# Nanobody substitutions at the CutA1 interface

The target was CutA1, a divalent ion tolerance protein from Pseudomonadota.

Target sequence: MKIYFIYSTFKNIKSAKLLASKLVKNKLAACANIIPTIYSTYIWKNKTYTDKECSMIIKTTKSRVKKAINFIKANHSYECPAITAFPISDTHKAFQKWVKDQTK

Starting nanobody, numbered sequentially along the chain: QVQLVQSGGGLVQAGGSLRLSCAASVRTTIKGAMGWYRQAPGKQRELVADITRGGMTVYADSGKGRFTISRDNAKNTVYLQMNRLKPEDTAVYYCHAERGFGPGFGAWGQGTQVTVSS

Computed backbone of the complex, before any changes:
């Protein structure tokens, strides 16, 4: 059975750390990696912006991924946050077992 | 565009309490975080507290343990209970609601003066 990663971006590390803790404690994720500084570049109303954010990679299972997305959505500061999930094609077997055990 | 209408504030002696409230002018629930910032004369605007639709709260260290943020999603209203006020809490307090895809897309209230006398 494949594991899933969820990727999302956040306005600051304090809110990301709190959300990551809640995801793990609620067994919606086995762990979450926080990347403290990213630069997001986009066009809005014909002008280019670059913002500082942080990002998070959340490691979970197929059975938990929808509940994890809904939890992140409800506790995200942004109105329309980027919350995307993808299946992992290959995973170290012991790590896969650990992710499944932590999300039971 | 959302309009945020603030109430509360005013003059209070040190050690006192105030409750701020802020209501959004839309009928649908604000999906982003709502919260409070403050700006003292000559200083930059700083976060005081915010709260997500799901109830997750973040507090700045300056008010931690003294301030409590709460939110009524049905009324699109956010509240800040401020206890044990100090003169350094004197500032204009601004309500904020996150709108859109990231930072910088928010709506701001008109501001409410809070003055704490010694």
């Amino acid at each position: 059975m494949k594991i899933y990663f969820i990727y999302s971006t956040f306005k600051n590390i304090k809110s990301a750390k709190l959300l990551a803790s809640k995801l793990v404690k609620n067994k919606l994720a086995a762990c979450a990696n926080i990347i403290p500084t990213i630069y997001s570049t986009y066009i809005w109303k014909n002008k280019t912006y670059t913002d500082k954010e942080c990002s998070m990679i959340i490691k979970t299972t197929k059975s938990r991924v929808k509940k994890a997305i809904n939890f992140i959505k409800a506790n995200h500061s942004y109105e329309c946050p980027a919350i995307t999930a993808f299946p992992i094609s290959d995973t170290h077997k012991a790590f896969q077992k650990w992710v499944k055990d932590q999300t039971k | 565009q959302v309009q945020l209408v603030q109430s509360g504030g005013g003059l209070v002696q040190a050690g006192g309490s105030l409750r701020l409230s802020c209501a959004a002018s839309v009928r649908t629930t604000i999906k982003g975080a709502m919260g409070w910032y403050r700006q003292a004369p000559g200083k930059q605007r700083e976060l005081v507290a915010d709260i997500t639709r799901g109830g997750m709260t973040v507090y700045a260290d300056s008010g931690k343990g003294r301030f409590t943020i709460s939110r009524d999603n049905a009324k699109n209203t956010v509240y800040l209970q401020m206890n044990r006020l100090k003169p350094e809490d004197t500032a204009v307090y601004y309500c904020h609601a996150e709108r859109g895809f990231g930072p910088g897309f928010g709506a701001w209230g008109q501001g409410t003066q809070v003055t704490v006398s010694s």

All structures and binding changes here came from a model's assessment of each variant's interface, not from measurement.

## CDR1, CDR2 and the target's loops

The first mutant carried Gly32His in CDR1, where the glycine only grazed the target's Ser77, Tyr78 and Glu79. Predicted binding was sharply reduced, and the model found no reliable docking position. The site may have lacked room for a ring, or needed glycine's backbone flexibility.

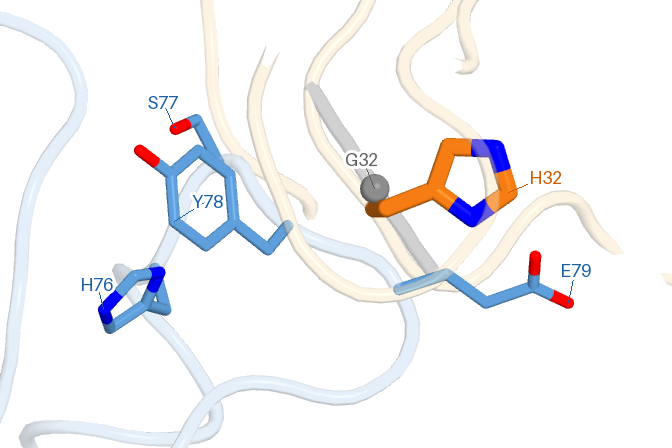
Gly32His beside target residues His76 to Glu79, with the old side chain in gray, the new one in orange and the target's residues in blue. The close-ups each come from a single predicted structure, whose polar contacts are dashed; some don't hold up in repeat predictions, and the text doesn't count them.

Next came Asp50Gln and Arg53Met in CDR2, with Arg99Asn in CDR3. Asp50 had formed a salt bridge with target Lys11 and Arg99 another with target Glu79, while Arg53 brushed target Ala74. The combination was computed to be unfavorable. All three new residues made only glancing contact, and losing both charge pairs was the likely cost.

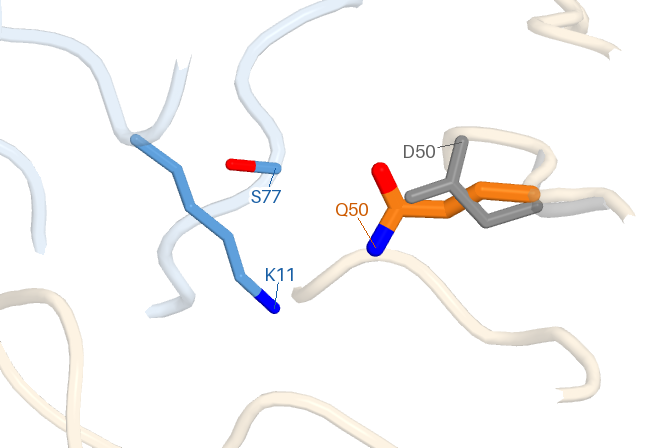
Asp50Gln with the target's Lys11 and Ser77.

Gly32Asp was paired with Asp50Trp, changing the glycine beside the target's loop and the partner of target Lys11. This mutant was far inferior by the score and yielded no dependable complex. Crowding at position 32 or a bulky ring replacing the salt bridge could each have been responsible.

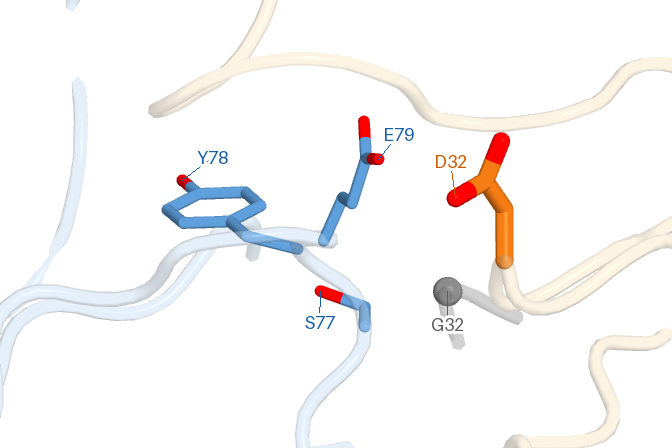
Gly32Asp near the target's Ser77, Tyr78 and Glu79.

## CDR3 and the target's strands

Thr52Val in CDR2 was combined with Gly104Ser and Phe105Leu in CDR3. Thr52 had packed against and hydrogen-bonded to target Asn75, Gly104 had no steady partner, and Phe105 lay against target Tyr42 and Trp44. Predicted binding was improved, making this the new parent.

Val52 kept the packing without the hydrogen bond, and Leu105 retained both aromatic neighbors. Ser104 met target Tyr49 and hydrogen-bonded to target Asp51, while Pro103 reached target Glu53. These additions plausibly outweighed the loss of Gly54's backbone bond to target Ala74 and Met56's contact with target Leu19, though no substitution could be credited alone.

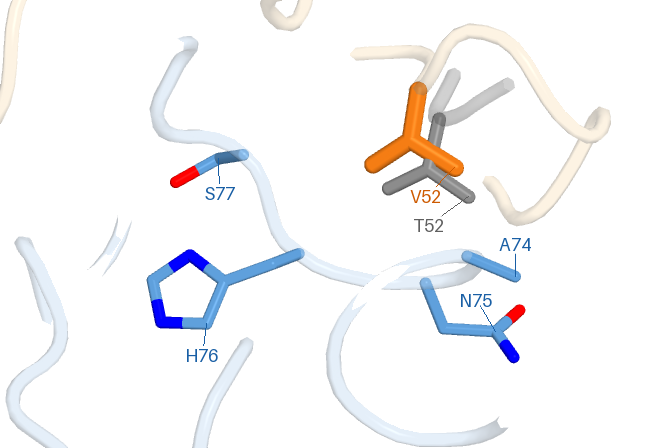
Thr52Val alongside target residues Ala74 to Ser77.

## Backbone contacts along the target's Ser77 to Cys80

Ala33Pro altered a CDR1 residue that rested against target Ser77 and shared a backbone hydrogen bond with it. The substitution was expected to hurt considerably. Pro33 touched target Ser77 and Tyr78, but the bond vanished, probably because proline has no amide hydrogen to donate. Tyr59 also lost its bond to target Lys14, and Glu98 its packing against target Ser77.

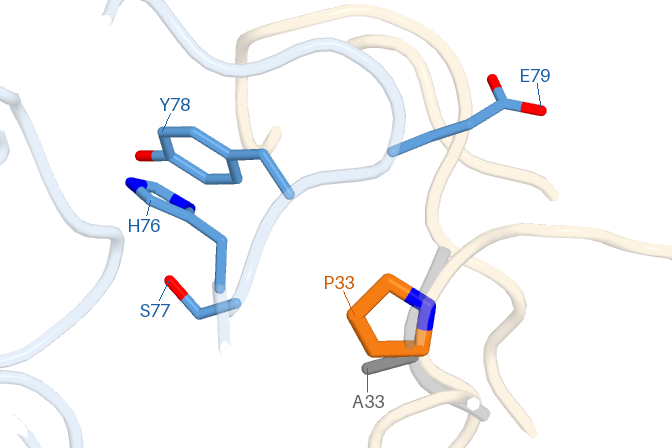
Ala33Pro against target residues His76 to Glu79.

Gly100Tyr, Pro103His and Leu105Phe were tried together. Gly100 had made backbone bonds to target Glu79 and Cys80, Pro103 had touched target Asp51, Glu53 and Tyr78, and Leu105 had contacted target Tyr42 and Trp44. Predicted binding was essentially unchanged, so the parent stayed. Tyr100 preserved the backbone bonds and Phe105 the aromatic contacts, while His103 shifted to target Lys11 and Phe101 lost target Tyr42. Small gains and losses may have canceled.

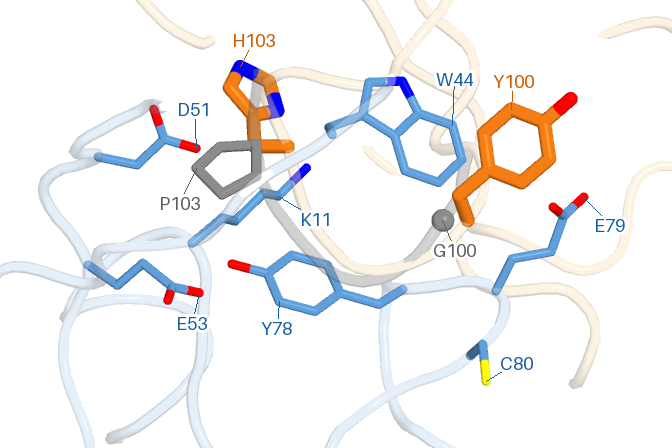
Gly100Tyr and Pro103His among the target's Lys11, Trp44, Asp51, Glu53 and Tyr78 to Cys80.

## The target's helices and Lys11

Met56Gln changed a CDR2 side chain lying against the target's helical residues Leu18, Lys22 and Asn75. It was expected to reduce affinity. Gln56 kept all three neighbors and even added a hydrogen bond to that lysine. The leucine and the lysine's hydrocarbon stem apparently suited a nonpolar partner better, and a surface hydrogen bond competing with water often gains little.

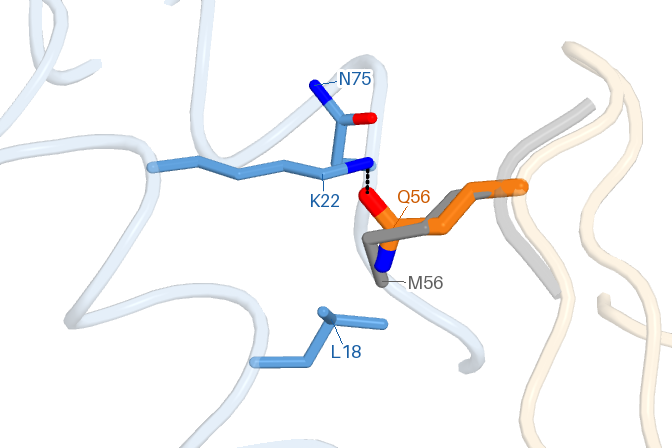
Met56Gln with the target's Leu18, Lys22 and Asn75.

Glu98Asp shortened a CDR3 acid that formed a salt bridge with target Lys11 and touched target Ser77 and Tyr78. This was computed to be favorable and was carried forward. Asp98 kept the bridge and packed against target Lys11 and Ser77, although Tyr59 lost its backbone bond to target Lys14. The shorter side chain may have held the same charge in a snugger, less mobile position.

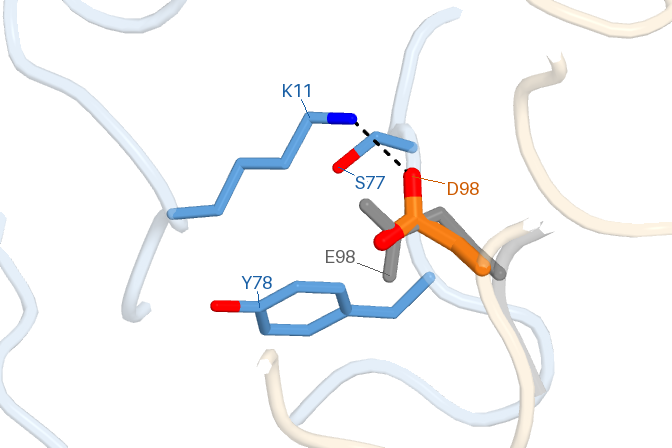
Glu98Asp near the target's Lys11, Ser77 and Tyr78.

## The aromatic patch and its neighbors

The next mutant combined Val58Trp, Arg99His and Phe101Ser. Val58 had touched target Lys14 and Ser15, Arg99 had paired with target Glu79, and Phe101 had covered target Tyr42, Trp44 and Cys80. Predicted binding was greatly reduced.

Trp58 contacted target Lys14 and Leu18, and framework Asp61 lost its salt bridge to that lysine. His99 offered only a hydrogen bond to target Glu79, and Ser101 reached only target Cys80. Losing aromatic packing and two charge pairs at once probably explained the size of the drop.

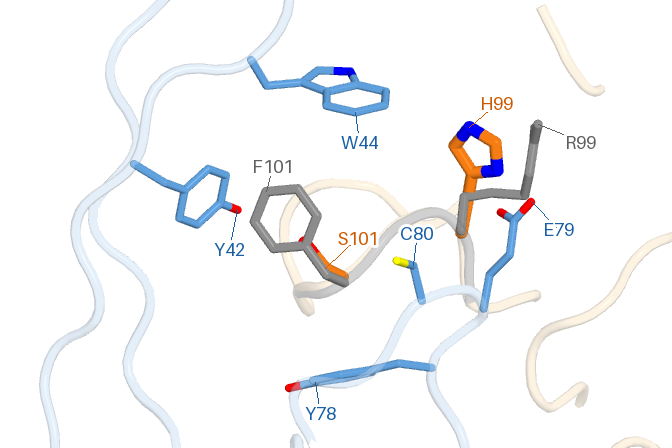
Phe101Ser and Arg99His with the target's Tyr42, Trp44 and Tyr78 to Cys80.

Thr57Leu, Pro103Ser and Leu105Val followed. Thr57 had skimmed target Leu18, Pro103 had sat against target Asp51, Glu53 and Tyr78, and Leu105 against target Tyr42 and Trp44. The set was computed to be strongly unfavorable.

Leu57 remained peripheral, Ser103 moved to target Tyr42, and Val105 added target Tyr49. Despite other new contacts, including a backbone bond from Gly102 to target Cys80, Gly100's bonds and Arg99's packing with target Glu79 disappeared. This suggested that CDR3 had slipped into a poorer alignment.

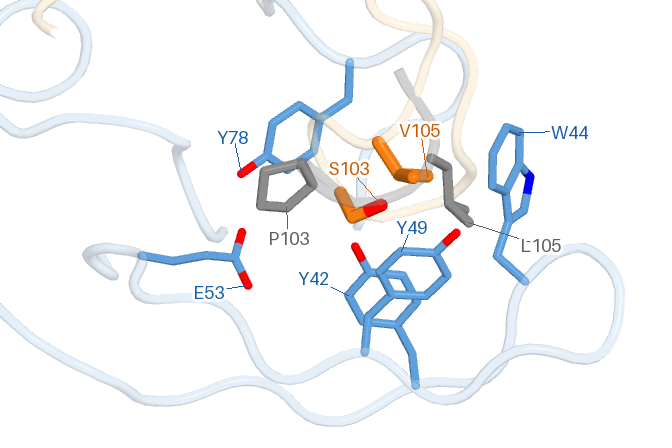
Pro103Ser and Leu105Val, with the old binder laid onto the new pose, near the target's Tyr42, Trp44, Tyr49, Glu53 and Tyr78.

Pro103Ser was then tried with Tyr59Ala, which replaced a tyrosine by now only lightly touching target Lys14. The pair was inferior by the score. Ala59 stayed marginal, and both Ser103 and Ser104 gained backbone hydrogen bonds to target Asp51. The proline's lost packing and rigidity seemed the likelier cause, though it was not tested alone.

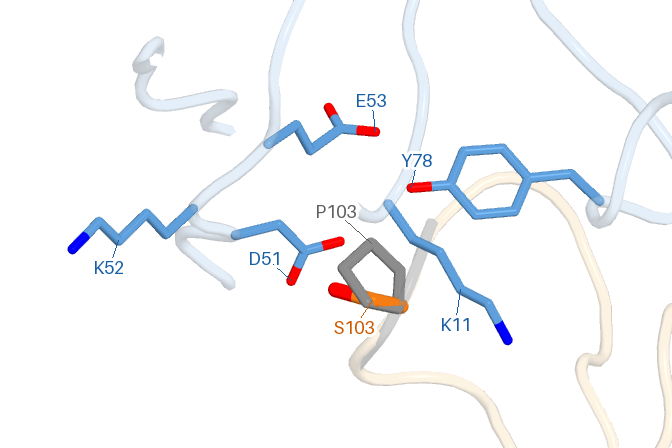
Pro103Ser with the target's Lys11, Asp51 to Glu53 and Tyr78.

## CDR3 around the target's Glu79

Arg99Asn and Gly100Ile replaced the salt-bridge partner of target Glu79 and the glycine bonded to target Glu79 and Cys80. Together they were expected to hurt. Asn99 made a backbone bond to the glutamate, while Ile100 kept backbone bonds to both residues and added packing against target Trp44 and Glu79. That apparently did not repay the missing charge pair and Pro103's lost contact with target Tyr78.

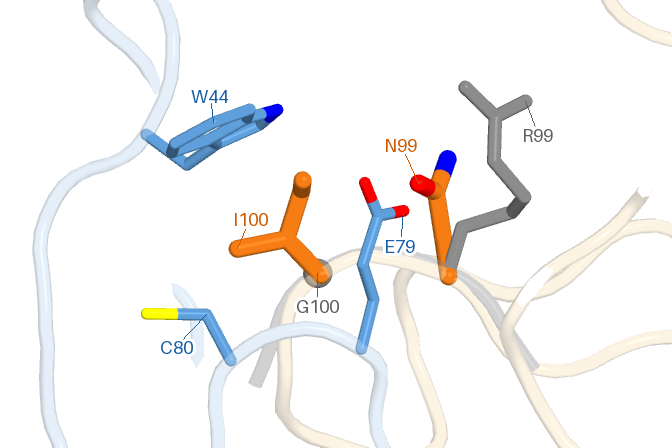
Gly100Ile and Arg99Asn beside the target's Trp44, Glu79 and Cys80.

Val52Ile came with Asp98Asn. Val52 had rested against target Asn75, and Asp98 had paired with target Lys11 and touched target Ser77. Predicted binding was reduced. Ile52 additionally reached target Ser77, while Asn98 turned to target Tyr78 and the backbone of target Glu79. Binder Tyr37 picked up a hydrogen bond to target Lys11, likely a poor replacement for the salt bridge.

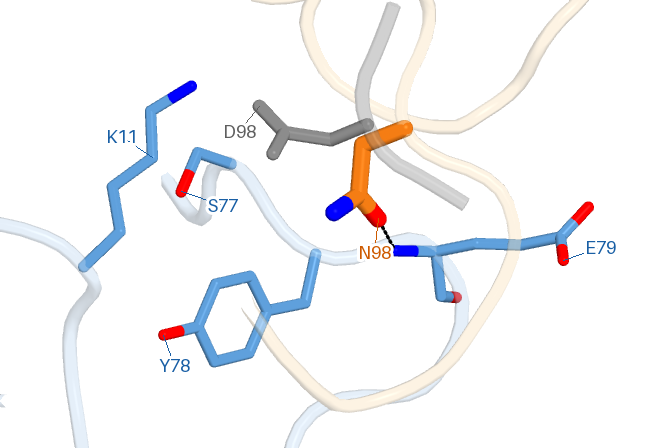
Asp98Asn with the target's Lys11 and Ser77 to Glu79.

Gly100Tyr returned alongside Gly102Ala. Gly100 had supplied the backbone bonds to target Glu79 and Cys80, whereas Gly102 only brushed target Asp51 and Tyr78. The pair was expected to enhance affinity and became the parent.

Tyr100 kept those bonds and packed against target Trp44, and Ala102 met target Tyr42. Pro103 also gained target Lys11, and Ser104 a backbone bond to target Asp51. Fuller coverage of the aromatic patch and a stiffer loop may both have helped. Since Tyr100 had also appeared in a mutant with no net change, it could not be credited alone.

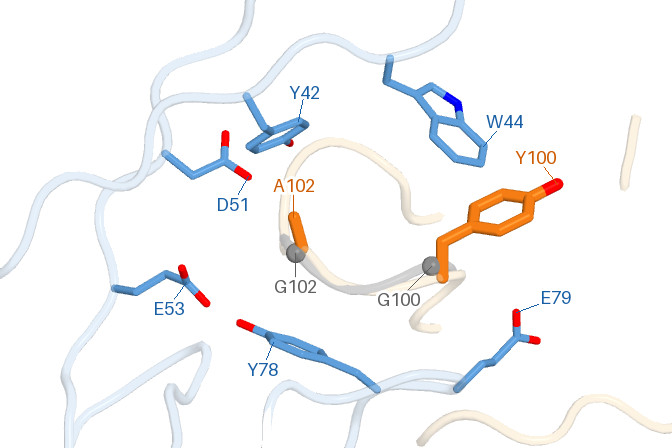
Gly100Tyr and Gly102Ala among the target's Tyr42, Trp44, Asp51, Glu53, Tyr78 and Glu79.

## The CDR2 edge and the target's Trp44

Tyr59Ser removed a ring from a residue with only faint contact to target Lys14. Predicted binding was about the same, and the parent was retained. Ser59 was equally peripheral, suggesting that the ring contributed little and supporting the suspicion that Pro103Ser had driven the loss when paired with Tyr59Ala.

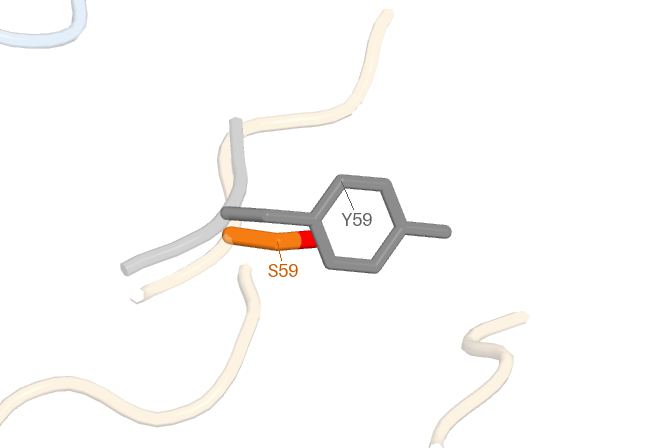
Tyr59Ser, with no target residue close enough to be drawn.

Val52Thr, Thr57Ala and Tyr100Gly changed residues that packed against target Asn75, grazed target Leu18 and lay against target Trp44, respectively. The mutant was computed to be unfavorable. Thr52 made only light contacts, without its original hydrogen bond, and Ala57 stayed marginal. Gly100 kept the backbone bonds but lost target Trp44, and Leu105 no longer reached target Tyr49. Thinner packing at several sites was the likely cause.

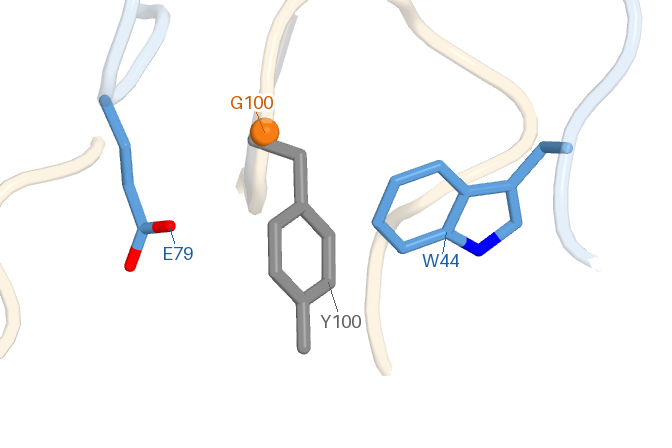
Tyr100Gly beside the target's Trp44 and Glu79.

## What the predictions favor

The best design carried Thr52Val, Glu98Asp, Gly100Tyr, Gly102Ala, Gly104Ser and Phe105Leu. It was far superior to the start by the score, with a confidently modelled interface.

Final nanobody: QVQLVQSGGGLVQAGGSLRLSCAASVRTTIKGAMGWYRQAPGKQRELVADIVRGGMTVYADSGKGRFTISRDNAKNTVYLQMNRLKPEDTAVYYCHADRYFAPSLGAWGQGTQVTVSS

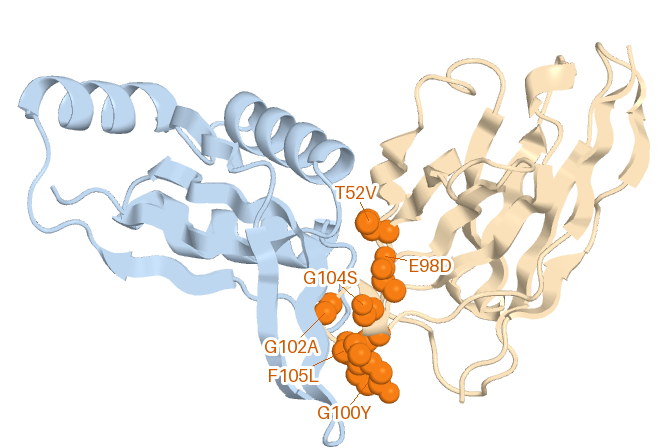
The whole final complex, with the target in pale blue, the binder in pale orange and side chains that differ from the start as orange spheres.

The predictions favored a binder that matched the target's charges: Asp50 and Asp98 for target Lys11, Asp61 for target Lys14, and Arg99 for target Glu79. They also favored backbone pairing, from position 33 to target Ser77 and from position 100 to target Glu79 and Cys80.

The target's aromatic patch of Tyr42, Trp44 and Tyr49 was best covered by the binder's Tyr100, Phe101, Ala102 and Leu105, with Pro103 alongside and Ser104 hydrogen-bonding to target Asp51. The target's helices suited nonpolar side chains, namely the binder's Val52, Met56 and Val58, while binder position 59 tolerated a much smaller residue.

The clearest things to avoid in the binder were bulk at position 32, proline at 33 and a polar amide at 56. On evidence from combined substitutions only, the predictions also argued against removing the salt bridges or putting serine at 101 or 103.